Engineer: The target is the regulatory protein RecX from Serratia: MISYCYQHNWLDDRRFANSFIASRSRKGYGAQRIRSELMQKGVDKEIVQDALAECEIDWCEQAREIALRKFGDPLPVEWKEKAKVLRYLLYRGFFQEEIQSIYRDFAQ

The starting design is a 75-residue minibinder: SEDWFIEEAAKFLVRFIVRYLEREPGKTSEEVAEELLEFASDLEREDDDEDRDFDREFFKEFFKYLKRRAKGKSE

Folding the sequences together gives this model.
């Protein structure tokens, strides 16, 4: 089997993943997109999952901050404009629950 | 390989729009489809090349919705 070749690069891949997560989150990308981009770069799925789980990024707050910057404060409540906010955040790779928390916060 | 999250995101967006529009009392499935089409037309006017993969998956899900609606009306 070929699995022995991957053991020697584990720490380097983890450091790369951590740096990539930090960089992409600052550019307003969500965890789903960052996960996909890391996997496309050949980082092992378990390393990517662990790096994302151990990062201390508040993805809900990130989604809110990026949405407010793009669409303004307060965020729109009309269905067509809400759909544009949802499209934008989904494309940037935020999870459905992270996006939905933005509008629930307004209702509370 | 392709970005699987784009396909899942497009599915969710279509479902969100449909569910949101269907909650309005008295709105017909034809009206829902028309408003979804209008939203899709707005997407085509966007200028970012990165959005094209998302828009393609969105249109696939949109056409699946239209097929289900047409099948339901024919019966």
């Amino acid at each position: 089997m070929i699995s022995y070749c991957y053991q020697h690069n584990w720490l380097d891949d983890r450091r790369f993943a951590n740096s990539f997560i930090a960089s992409r989150s600052r550019k307003g990308y969500g965890a789903q997109r960052i996960r996909s981009e890391l996997m496309q770069k050949g980082v092992d799925k378990e390393i990517v999952q662990d790096a994302l789980a151990e990062c201390e990024i508040d993805w809900c707050e990130q989604a809110r901050e990026i949405a407010l910057r793009k669409f303004g404060d307060p965020l729109p409540v009309e269905w067509k404009e809400k759909a544009k906010v949802l499209r934008y955040l989904l494309y940037r790779g935020f999870f459905q629950e992270e996006i939905q928390s933005i509008y629930r916060d307004f209702a509370q | 390989s392709e970005d699987w999250f784009i396909e899942e995101a497009a599915k969710f967006l279509v479902r969100f729009i449909v569910r949101y529009l269907e909650r309005e009392p008295g709105k017909t499935s034809e009206e829902v489809a028309e408003e979804l089409l209008e939203f899709a037309s707005d997407l085509e006017r966007e200028d970012d090349d990165e959005d094209r993969d998302f828009d393609r998956e969105f249109f696939k899900e949109f056409f699946k919705y239209l097929k289900r609606r047409a099948k339901g009306k024919s019966e």

How does it sit?

Analyst: Every structure and outcome here is predicted, with no binding measurements involved. The binder's first helix lays hydrophobic side chains along target W79, A83, L86 and L90. Its second helix also covers W79, while the following loop and third helix meet target R87 and Y91.

Engineer: The first trial is L21M. Does it raise, lower or preserve predicted binding?

Analyst: It preserves it, so the starting design stays. Methionine rests against target W79 as leucine does, suggesting that either greasy side chain serves here.

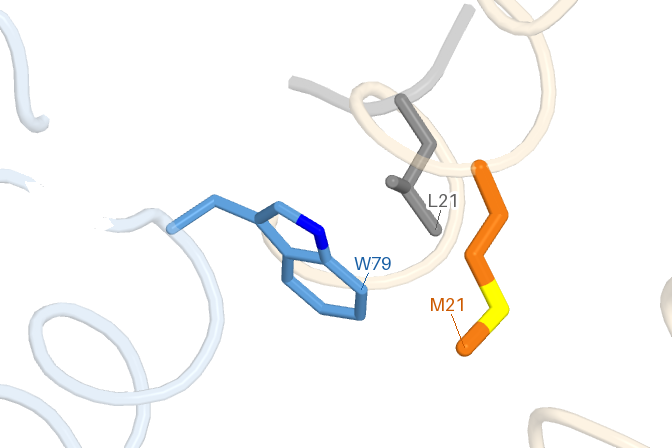
L21M beside target W79, with the old side chain gray, the new one orange and target residues blue. These views use one predicted model apiece and draw its polar contacts as dashes; the text goes by what most predictions agree on, which may be fewer bonds.

Engineer: Would D3Q with R15Q be a step backward?

Analyst: No, in the predictions it is more like standing still, and neither is kept. Binder D3 hydrogen-bonds to target S36, whereas glutamine only grazes R33 and S36. The backbone of binder E2 picks up a bond to S36, perhaps compensating. Position 15 makes no lasting contact either way.

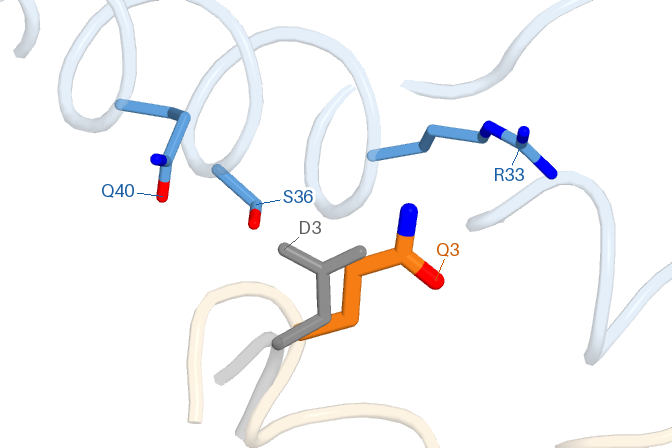
D3Q with target R33, S36 and Q40.

Engineer: Does predicted binding rise after I17K?

Analyst: No, it falls sharply, and the replacement is dropped. Isoleucine sits against target W79 and A83 in the first helix; with lysine, no reliable bound arrangement emerges. Burying a charge on that nonpolar patch is probably too costly.

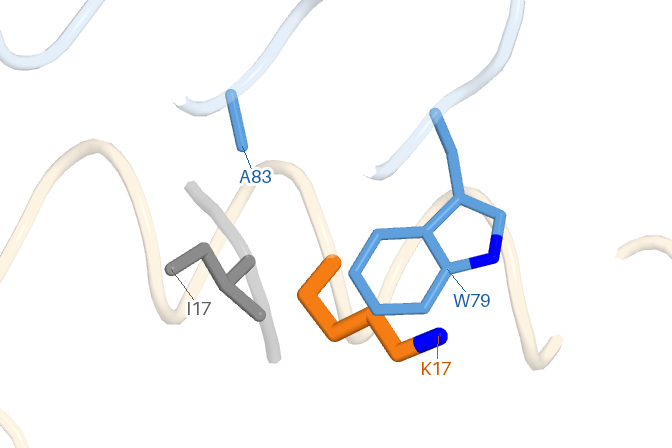
I17K with target W79 and A83.

Engineer: Up, down or flat: computed binding after E35Q, F39L and D51E?

Analyst: Flat, so the starting design stands. In the second helix, Q35 still touches target W79 but lacks glutamate's hydrogen bond, and L39 keeps W79 but loses A83. In the loop, E51 retains the salt bridge to target R87 and adds packing against R87 and Y91. Gains and losses may cancel.

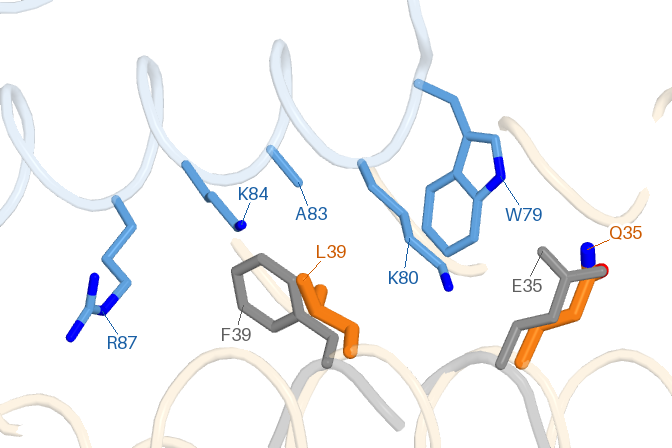
F39L and E35Q with target W79, K80, A83, K84 and R87.

Engineer: What do E35Q and D51E alone do to predicted binding?

Analyst: They raise it, giving the best design so far. Q35 again lies against target W79, and E51, a carbon longer than aspartate, reaches Y91 while pairing with R87. Binder D42 also gains a salt bridge to target K80. The two replacements share the credit, but comparison with the previous trial shows that F39L offsets their benefit.

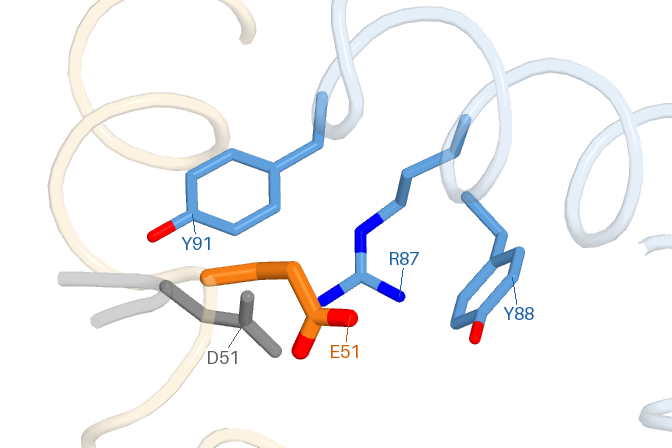
D51E with target R87, Y88 and Y91.

Engineer: Is adding I6V, A9K and I17M a step backward?

Analyst: Yes, modelled binding worsens, and all are discarded. The shorter V6 loses target Y91, and M17 keeps A83 but leaves W79. K9 stays on target L90 and adds a hydrogen bond to Q32. Thinner packing along the first helix may outweigh that bond, though no single replacement can be blamed.

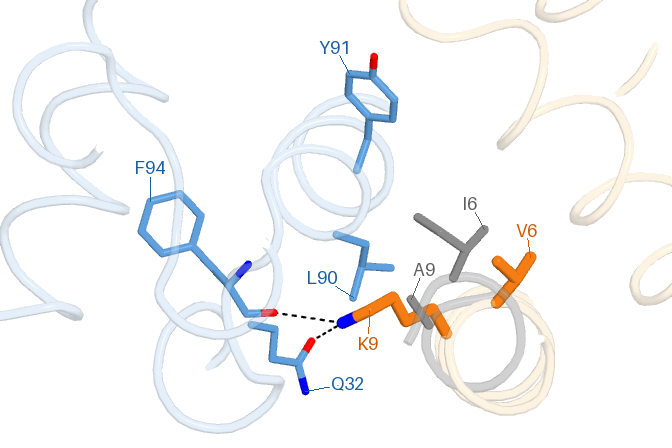
A9K and I6V with target Q32, L90, Y91 and F94.

Engineer: Does computed binding rise with D3A, A9Q and F39L?

Analyst: No, it falls a long way, and none is kept. A3 loses aspartate's faint touch on target S36, Q9 remains on L90, and L39 loses K84. Binder E46 also loses its salt bridge to K84. These modest shifts don't fully explain so large a drop.

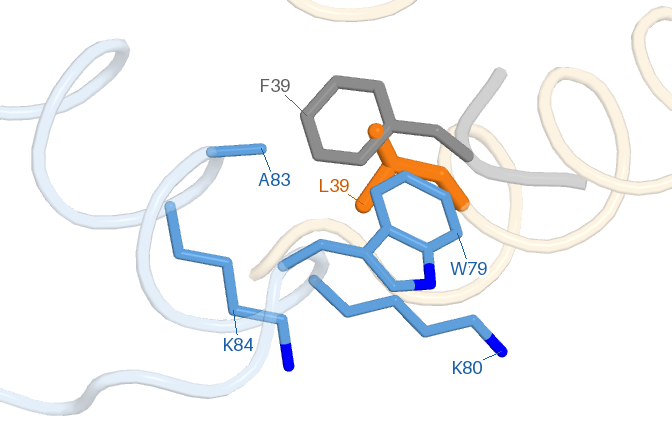
F39L with target W79, K80, A83 and K84.

Engineer: Up, down or flat for F54D?

Analyst: Far down in predicted binding, so F54 stays. Its ring, in the third helix, covers target R87, L90 and Y91. Aspartate keeps only Y91 of those and pairs with target R33 in a shifted pose, while binder E50 loses its backbone bond to Y91. A salt bridge seems a poor substitute for that broad nonpolar surface.

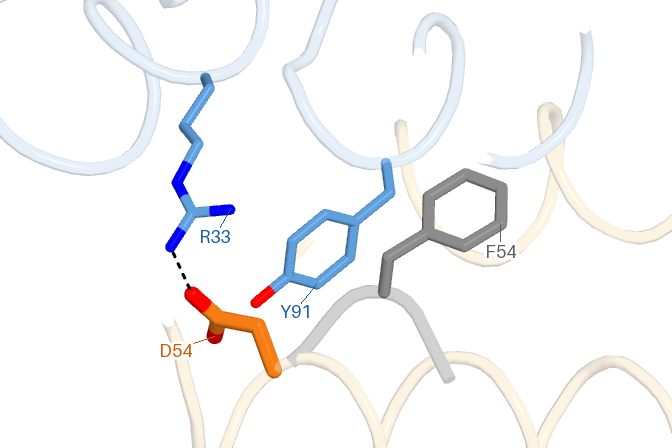
F54D with target R33 and Y91, the old binder overlaid on the new pose.

Engineer: Do Y20F and E46I raise, lower or preserve expected binding?

Analyst: They lower it, and both are dropped. F20 keeps target W79 and adds D105. In the second helix, I46 gives up the salt bridge to target K84 and merely brushes R87, and binder D42's bridge to K80 disappears too. Leaving those lysines unpaired is a plausible cause, but Y20F could contribute.

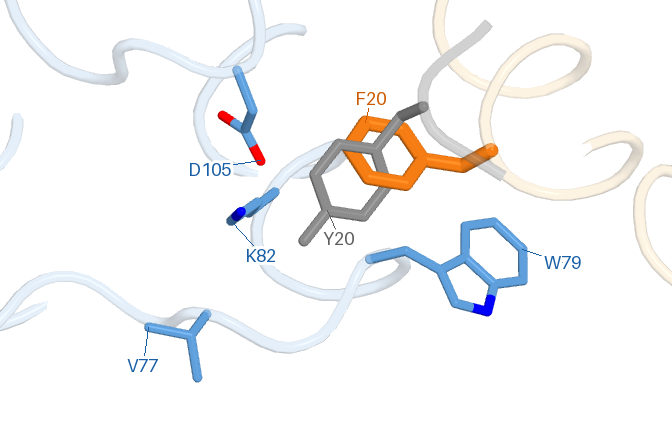
Y20F with target V77, W79, K82 and D105.

Engineer: Would F39K set the binder back?

Analyst: Yes, predicted binding worsens, so it is discarded. Phenylalanine spans target W79, K80, A83 and K84, whereas lysine holds no consistent contact. It probably suffers both from losing the ring and from bringing positive charge near the target's lysines.

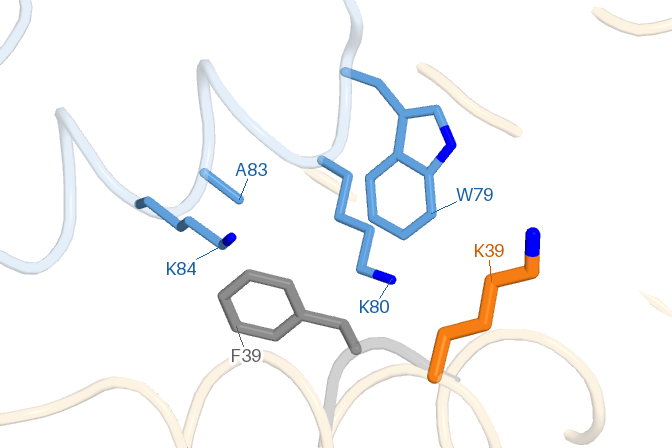
F39K with target W79, K80, A83 and K84.

Engineer: Does modelled binding rise after F16M?

Analyst: Yes, it rises, and this becomes the best design so far. In the first helix, phenylalanine touches target L86; methionine keeps that and reaches F106 and A107. A flexible hydrophobic chain may fit this surface better than a rigid ring.

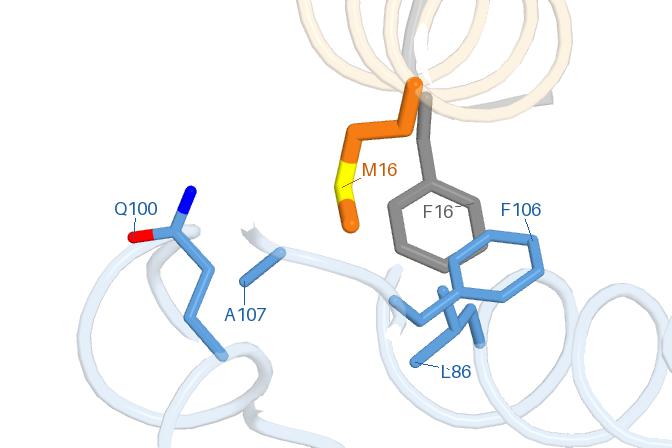
F16M with target L86, Q100, F106 and A107.

Engineer: Which way does the prediction go with D3A, F12E and I17A?

Analyst: Steeply down, so none carries forward. A3 loses the hydrogen bond to target S36, and E12 keeps L90 and Q96 but loses Q100. A17 abandons target W79, A83 and F106. Given the I17K result, I suspect position 17, though this trial doesn't isolate it.

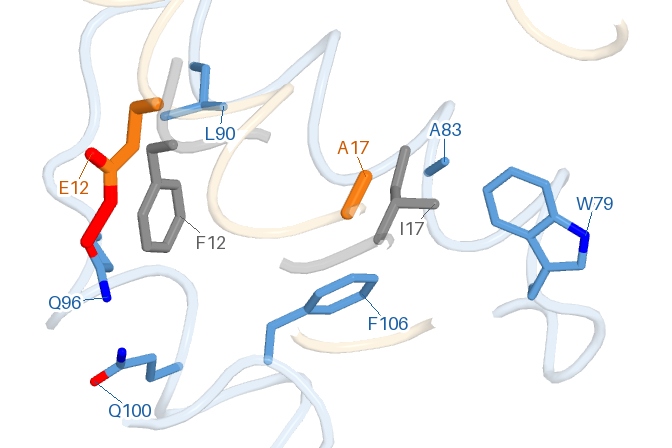
F12E and I17A with target W79, A83, L90, Q96, Q100 and F106.

Engineer: What effect does E50P have on computed binding?

Analyst: It lowers it, and E50 stays. This loop residue hydrogen-bonds through its backbone to target Y91, and proline loses the contact. Proline has no backbone amide hydrogen and restricts the loop's shape, either of which could be responsible.

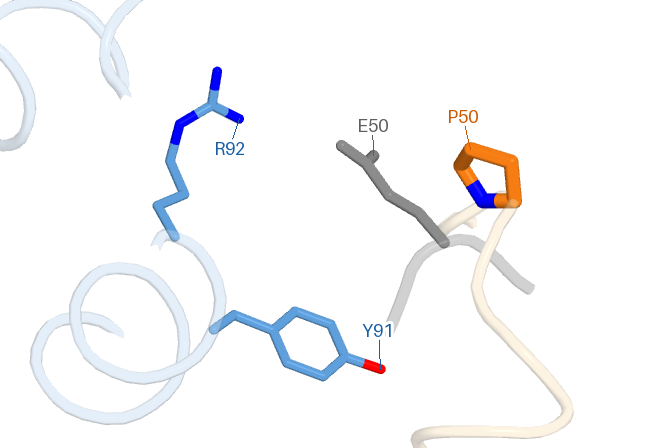
E50P with target Y91 and R92.

Engineer: Is F39L on its own a step backward?

Analyst: Yes, predicted binding worsens, and F39 is retained. Leucine touches target W79 and A83 but misses K80 and K84, and binder I17 slips off W79. As in the earlier comparison, being hydrophobic seems insufficient here without the ring's breadth.

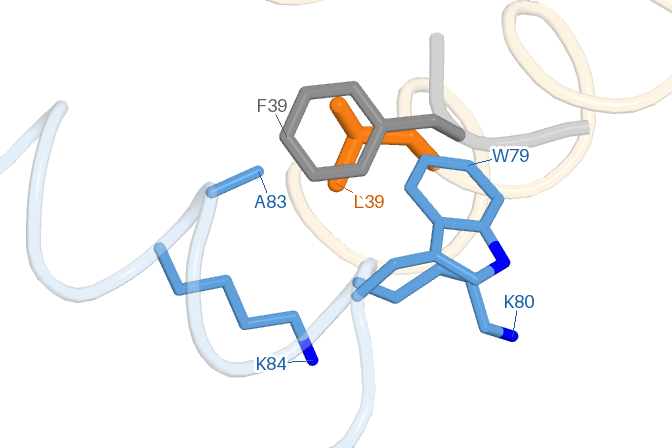
F39L with target W79, K80, A83 and K84.

Engineer: Does expected binding rise with I6L, F12E and R19K?

Analyst: Yes, and the combination becomes the best design so far. L6 settles against target Y91, which isoleucine only skims. E12 keeps target L90 and trades Q96 and Q100 for F95, while K19 reaches Q108 where arginine has no stable partner. Binder F5 and A9 also gain F95. No replacement can take sole credit, but position 12 evidently doesn't need a ring in this setting.

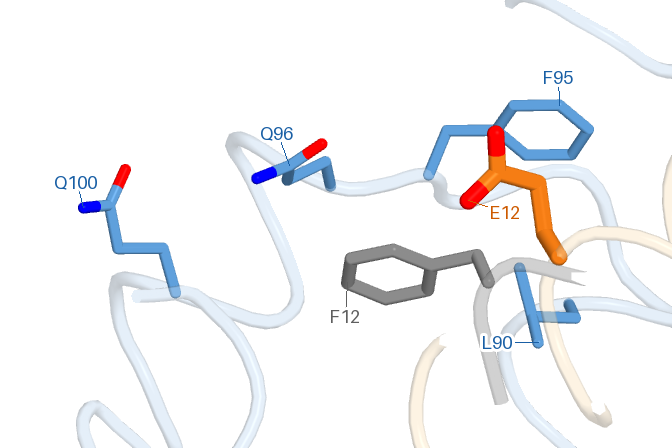
F12E with target L90, F95, Q96 and Q100.

Engineer: Up, down or flat after F5W?

Analyst: Down in the predictions, so F5 stays. Tryptophan keeps target Q32, R33, S36, Y91 and G93 but loses F95, as do binder A9 and E12. The larger ring may nudge the first helix away from F95.

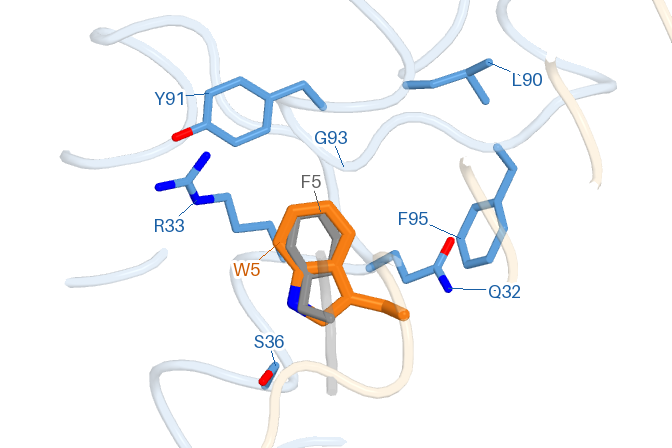
F5W with target Q32, R33, S36, L90, Y91, G93 and F95.

Engineer: Which design is best overall?

Analyst: The one carrying I6L, F12E, F16M, R19K, E35Q and D51E. It is predicted to bind far better than the start, with a confidently modelled interface: SEDWFLEEAAKELVRMIVKYLEREPGKTSEEVAEQLLEFASDLEREDDDEERDFDREFFKEFFKYLKRRAKGKSE

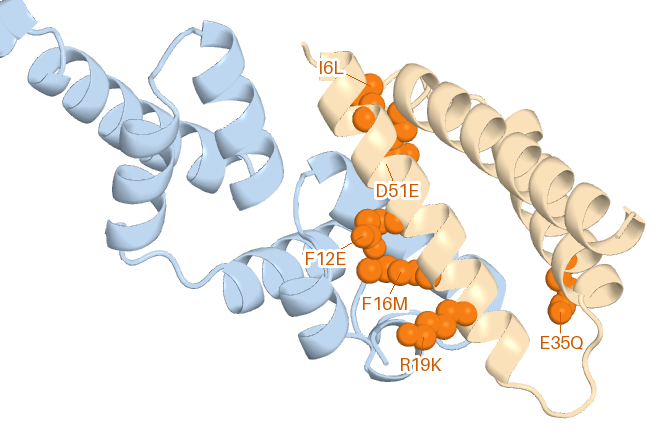
The final complex, with the target pale blue, the binder pale orange and side chains that differ from the start as orange spheres.

Engineer: So what does this target want from a binder?

Analyst: The predictions favor hydrophobic cover along target W79, A83, L86, L90, Y91 and F95. On the binder, that means phenylalanine at 5, 39 and 54, isoleucine at 17 and methionine at 16, with either leucine or methionine at 21. L13 lies along the same surface but is untested.

Around that core, the favored design pairs binder D42 with target K80, E46 with K84, and E51 and D55 with R87, while the backbone of E50 bonds to Y91. Q35 with E51, and L6 with E12 and K19, are supported only as groups.

The predictions argue against lysine at 17 or 39, leucine at 39, aspartate at 54, tryptophan at 5 and proline at 50. A new salt bridge or hydrogen bond doesn't appear to make up for lost packing in the core.